# Substitutions in a minibinder designed against a TetR/AcrR family regulator

The target is a TetR/AcrR family transcriptional regulator.

Target sequence: MSSPCDPEYAPAGDVGAALLLIDSRLTAVRDGRTQADPVQQKLVGQFAASLGPEGVDGVLDGVCTLIFMFMQWLRMAYEDHDEDVIAGVVPSLVATMRRMPKSVRPEVIPTMAGLVVAAGTGLSPSLWRRQYGDWSDEELTALEATAFLLAEHINRITDDHAFATRMIADALSRSEEGLG

Starting binder sequence: MSKEELEEELLKAFREYAEKVKKRAEKNPEYRKRTKKFIDYWHIFSYGFYQDGDISEEQFEIFYKFYEIISSVL

Modelled complex:
Amino acid sequence: MSSPCDPEYAPAGDVGAALLLIDSRLTAVRDGRTQADPVQQKLVGQFAASLGPEGVDGVLDGVCTLIFMFMQWLRMAYEDHDEDVIAGVVPSLVATMRRMPKSVRPEVIPTMAGLVVAAGTGLSPSLWRRQYGDWSDEELTALEATAFLLAEHINRITDDHAFATRMIADALSRSEEGLG
Amino acid sequence: MSKEELEEELLKAFREYAEKVKKRAEKNPEYRKRTKKFIDYWHIFSYGFYQDGDISEEQFEIFYKFYEIISSVL
């Protein structure tokens, strides 16, 4: 039985759309801004609003897949240093989320932490999400922020502001070759 | 996937992760100490949100199972 954590679980297009969503914020941080370009944020918001309910669900599944892929990379990096990935990531992630209430409402923090823990143990957040029912707007915003914070953490560890984006792009290229 | 099948996959993932934790904790006392601190933090964190009504009893039970399984190997 294939693992629900298999990179082939989410369509490459949905993962690519999710990457586009977080990449503009990663670029803004690199350029010394505290938030993405307002024009770019508006265009991304207009794109998201043009999707029907199934299109939104697809992008959400893509973000969950990004969280999974980032946590798998982080797990290997932490284990190389005899450190636990969940212990190394979750407390600082939660602390950062508490300082950004506009992006992550306090009441959704445990849901995001739970998805990150699930990913850290090898379970797909997308599979877990199917049991939640409808996502609230606060959860949608927080999910994007969670993926962004994990990508930023990876980029900080590697001292390479493009590493997380390149890692995902490479993985998507392999999936499109039909090898999975 | 049924709710029961999802729970089984979740517990399987927790136990597989716990086996990795167990092996590292046996070899590295500082790893054991840091991981113990984290799992106690996790319990306090999740219980606090449960008391505040931010997660359901069902969600808290999942969080508690993670705490229980990891604690058992530390």

All structures and binding outcomes below are computational predictions, and none has been tested by experiment.

Variant 1. F38H changes a residue in the binder's second helix that rests against target I86, A87, V90 and P91. By the model, the variant is far less likely to bind than the parent sequence, here the starting design. No reliable bound arrangement is predicted, and F38 is retained. Histidine keeps a ring but is smaller and more polar, and this nonpolar patch probably offers its nitrogens little to replace the water they would lose on burial.

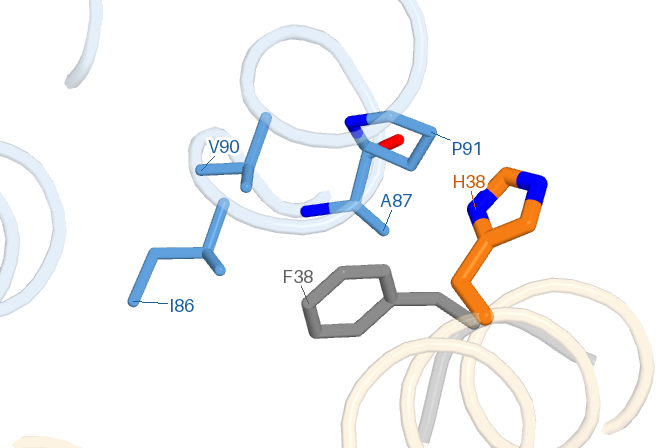
F38H beside target I86, A87, V90 and P91, with the old side chain in gray, the new one in orange and target residues in blue. Each close-up shows one of several predicted models, with close polar atoms joined by dashes; the text goes by what most predictions agree on, which may be fewer bonds.

Variant 2. S2T adds a methyl group near the binder's N terminus, where serine has no consistent contact with the target. The variant is level with the parent sequence by the score and is not adopted. Threonine makes no lasting contact either, as is reasonable for a conservative change away from the interface.

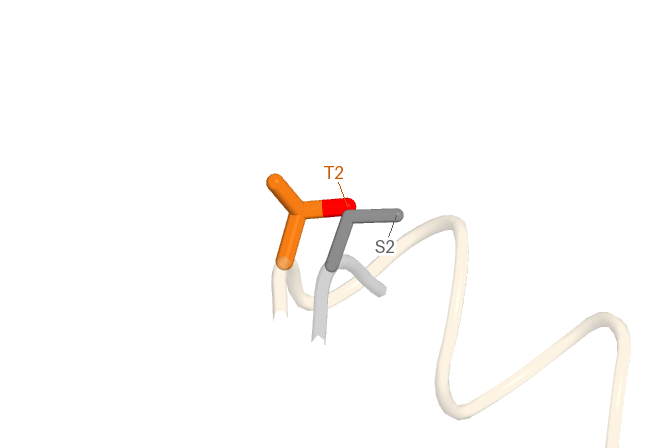
S2T, with no target residue near enough to be drawn.

Variant 3. D54A shortens a residue in the loop between the binder's second and third helices, where aspartate lies against target E107. The substitution is expected to hurt binding severely, so D54 stays. Alanine only grazes target E107 and P110. Removing an acid from beside another acid might seem helpful, but the result suggests that the lost side-chain contact, or an effect on the loop's shape, matters more.

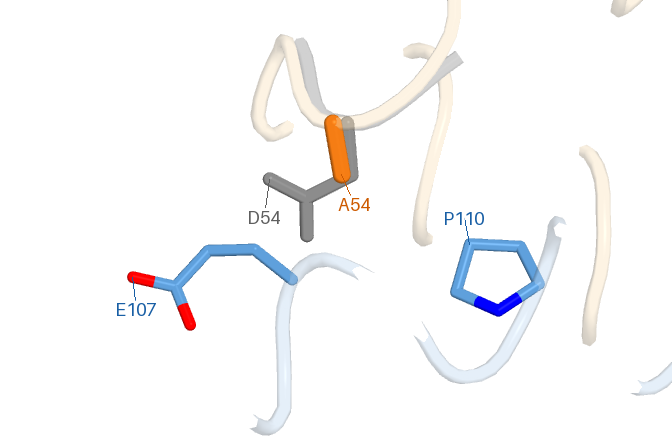
D54A with target E107 and P110.

Variant 4. R34Q replaces an arginine in the binder's second helix that donates a hydrogen bond to the backbone of target D82. The model rates this variant less likely to bind, and it is set aside. Glutamine forms no persistent contact with the target. Being shorter and neutral, it probably loses both the reach to that backbone and the attraction to the acidic loop formed by target D82, E83 and D84.

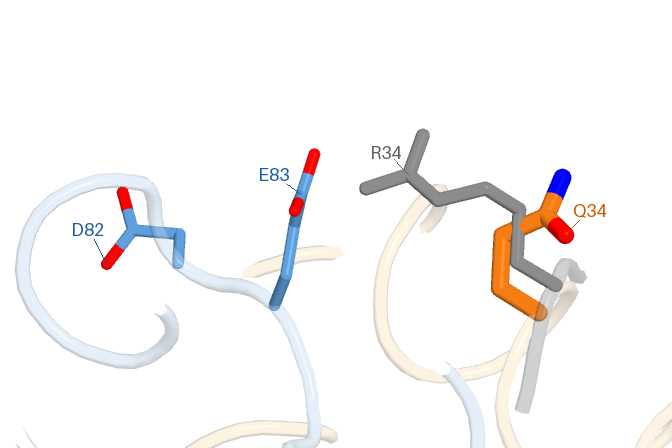
R34Q with target D82 and E83.

Variant 5. I62N puts a polar amide in the binder's third helix, where isoleucine packs against target W128. The variant is superior by the score and becomes the parent sequence. N62 hydrogen bonds to target Q131 and Y132, and binder E58 now also lies against Y132. Asparagine can both donate and accept hydrogen bonds, so the likely gain comes from engaging polar groups beside the tryptophan that isoleucine cannot satisfy.

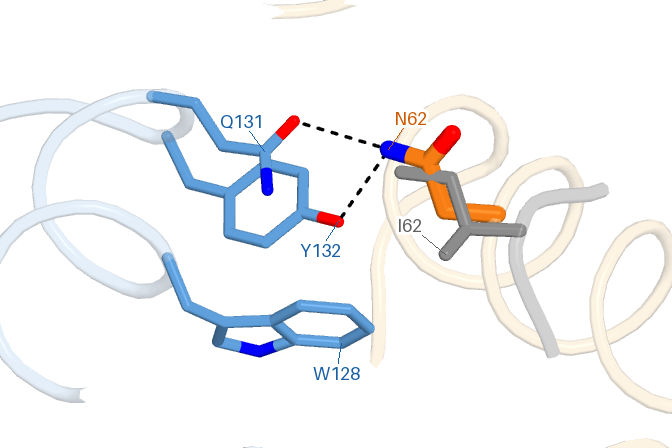
I62N with target W128, Q131 and Y132.

Variant 6. F66L exchanges an aromatic ring for a branched aliphatic side chain in the binder's third helix, at a position touching target V117. Binding is predicted to be much less likely than for the I62N parent sequence, and the substitution is rejected. The model finds no dependable placement for the binder. Hydrophobicity alone is evidently insufficient here, and the length and flat face of phenylalanine may be needed to fill the space next to V117.

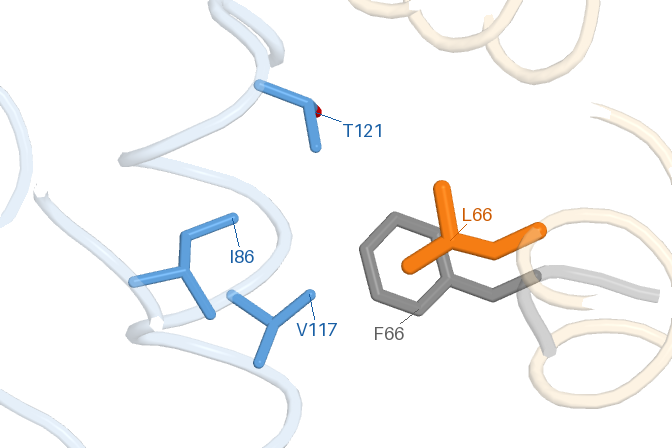
F66L with target I86, V117 and T121.

Variant 7. Y41E introduces an acid into the binder's second helix, where tyrosine lies over target P91. The result is markedly inferior by the score, and Y41 is kept. Glutamate has no stable target contact, and the hydrogen bond from binder Y31 to target D84 also disappears. Aromatic rings pack well on proline, whereas a carboxylate is poorly suited to it; losing that support may shift the helix enough to disturb Y31.

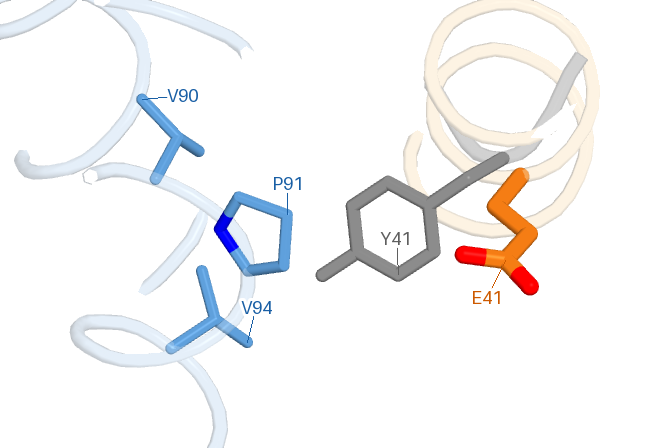
Y41E with target V90, P91 and V94.

Variant 8. D54F places a large aromatic side chain at the binder loop position that contacts target E107. The substitution is expected to make little difference, and the parent sequence keeps D54. Phenylalanine packs against both P106 and E107 of the target. Taken with D54A, this suggests that the position needs enough side chain to hold contact with the target but does not require a negative charge.

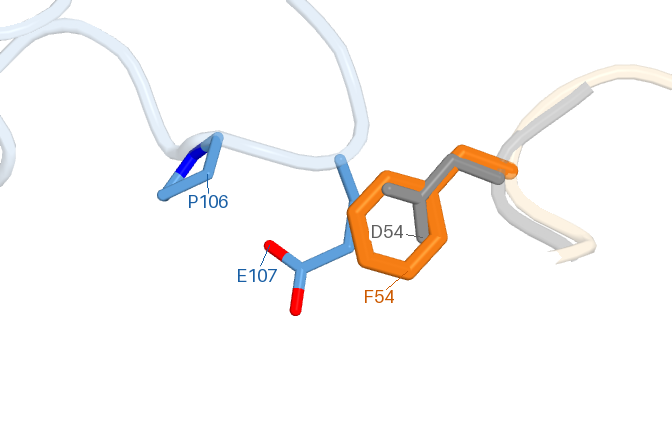
D54F with target P106 and E107.

Variant 9. R24V removes an arginine in the binder's first helix that lies along target E79 and forms a salt bridge with it. By the model, the variant is much less likely to bind, and it is discarded. No trustworthy complex is obtained. Valine has neither the charge nor the length to pair with E79, and its branched side chain also favors helices less, so both the interface and the local fold may suffer.

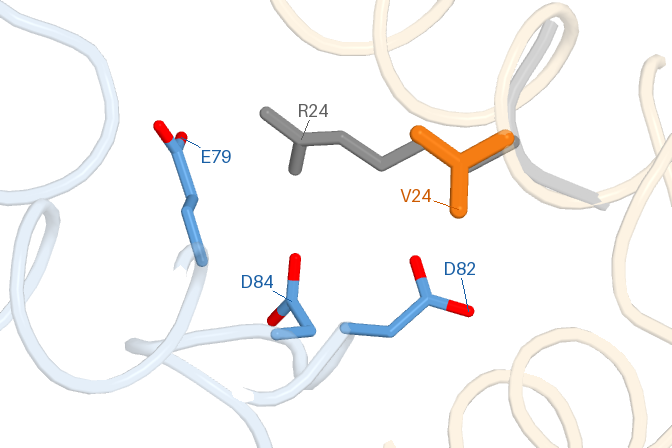
R24V, superimposed on the parent sequence's bound position, with target E79, D82 and D84.

Variant 10. N28S alters the loop between the binder's first and second helices, where asparagine hydrogen bonds to target D82 in the parent sequence. This substitution is expected to hurt, and N28 remains. Serine makes no regular contact with the target. Its hydroxyl can donate a hydrogen bond, but the shorter side chain probably cannot reach D82.

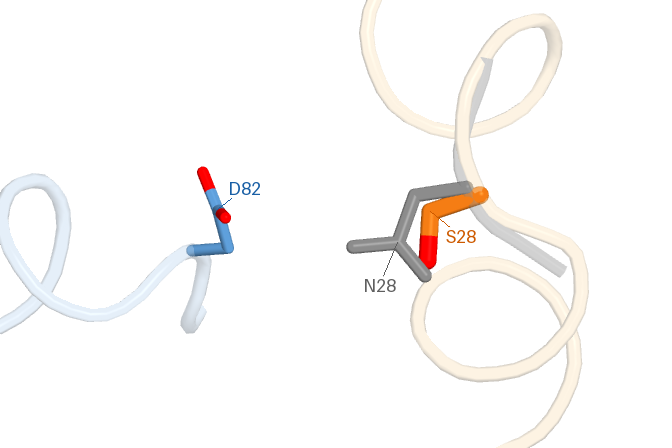
N28S with target D82.

Variant 11. F38G removes the binder side chain that covers target I86, A87, V90 and P91. The variant is far inferior by the score and is dropped. As with histidine, the model cannot settle on a bound arrangement. Glycine would leave the patch uncovered and could loosen the second helix. Both substitutions at this position point to a need for a large nonpolar side chain.

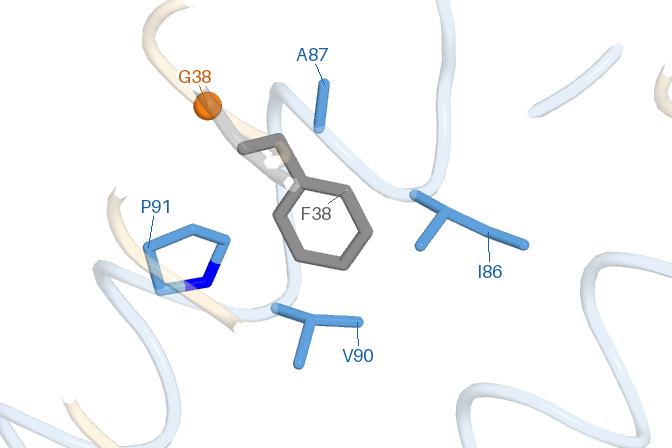
F38G with target I86, A87, V90 and P91.

Variant 12. F14H changes a ring in the binder's first helix that contacts target T121 and W128 in the parent sequence. The model makes binding less likely, so F14 is retained. Histidine only brushes T121 and no longer packs on W128, while binder F63 loses its contact with target G114. The smaller, more polar ring probably fits this site less snugly, with effects that extend to the third helix.

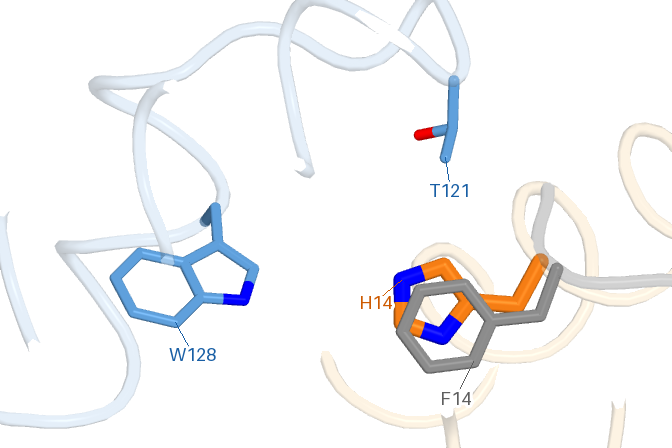
F14H with target T121 and W128.

Variant 13. V21D puts a carboxylate in the binder's first helix, where valine makes only marginal contact with target D84. A large loss in the likelihood of binding is predicted, and the substitution is not kept. The binder has no well-defined position on the target. So light an original contact does not explain the effect by itself. Repulsion from D84 is a plausible cause, as is disruption of the binder's own packing by a charged residue.

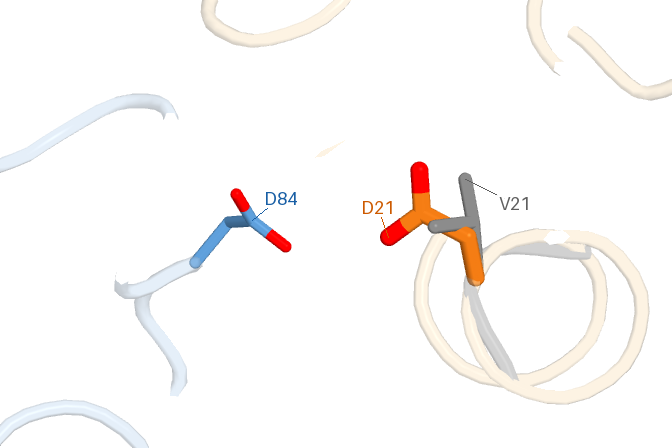
V21D, overlaid on the parent sequence's bound position, with target D84.

Variant 14. E58L replaces an acid in the binder's third helix that has rested against target Y132 since I62N was adopted. The variant is more likely to bind, by the model, and becomes the parent sequence, carrying both substitutions. L58 packs against target Q131 as well as Y132. Leucine probably covers the tyrosine ring and the glutamine's methylene groups without the cost of partly burying a charge.

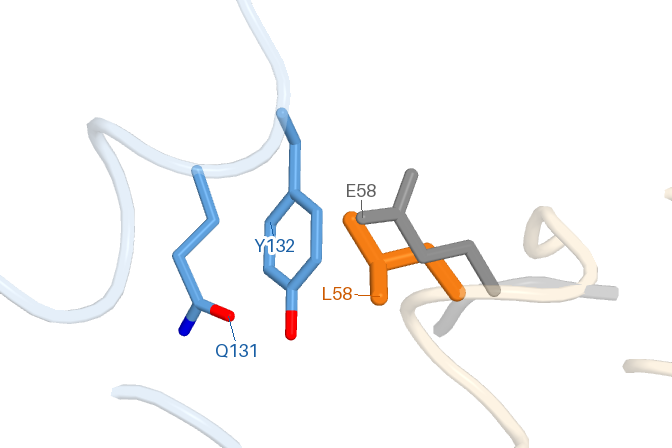
E58L with target Q131 and Y132.

Variant 15. A13K lengthens a residue in the binder's first helix that sits at the fringe of contact with target T121 and L123. By the score it is about equal to the parent sequence, and it is not carried forward. Lysine lies against target G122 and L123, and binder L10 picks up contact with L123. These additions bring no clear predicted benefit, perhaps because restraining a flexible side chain offsets the modest packing.

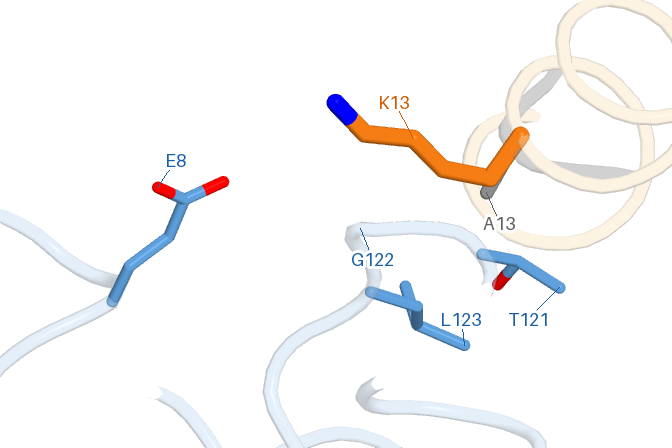
A13K with target E8, T121, G122 and L123.

The best design overall is variant 14, which combines I62N and E58L. It is far superior to the starting design by the score, and its interface is predicted with confidence.

Final binder sequence: MSKEELEEELLKAFREYAEKVKKRAEKNPEYRKRTKKFIDYWHIFSYGFYQDGDISELQFENFYKFYEIISSVL

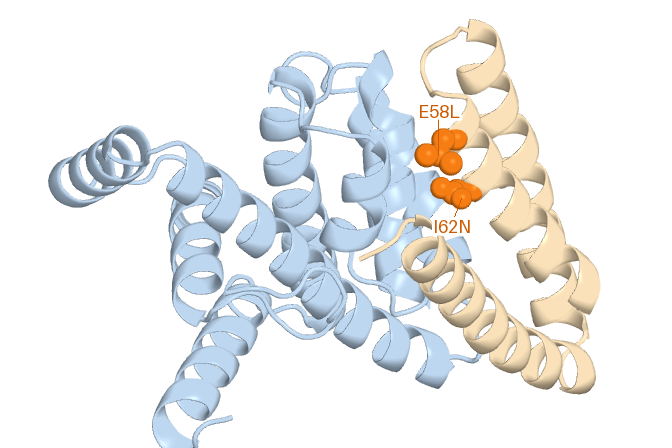
The final complex, with the target in pale blue, the binder in pale orange and the side chains that differ from the start as orange spheres.

The predictions favor large aromatic side chains over the target's nonpolar helical surface. Binder F38 covers target I86, A87, V90 and P91; binder Y41 lies on P91, F66 on I86 and V117, and F14 on T121 and W128. Every smaller or more polar replacement tried at these positions is expected to hurt, even leucine at position 66. Binder W42, F45, F49 and F63 extend the packing across target V94, I109, P110, A113, G114 and V117, although they are untested by substitution.

Along the acidic stretch from target E79 to D84, the model prefers positive charge and hydrogen-bond donors with sufficient reach. Binder R24 pairs with E79, N28 bonds to D82, and Y17 and Y31 bond to D84. Arginine is also favored over glutamine at binder position 34, though its bond to D82 is not seen in the final complex. The predictions argue against shortening R24, N28 or R34, and against aspartate at position 21.

At target W128, Q131 and Y132, where both predicted gains arise, mixed chemistry is favored: an amide at binder position 62 for hydrogen bonding and leucine at position 58 for packing. Binder position 54 accepts aspartate or phenylalanine beside target E107, but alanine is strongly disfavored. Extra contact at the periphery, as with lysine at position 13, is not by itself expected to improve binding.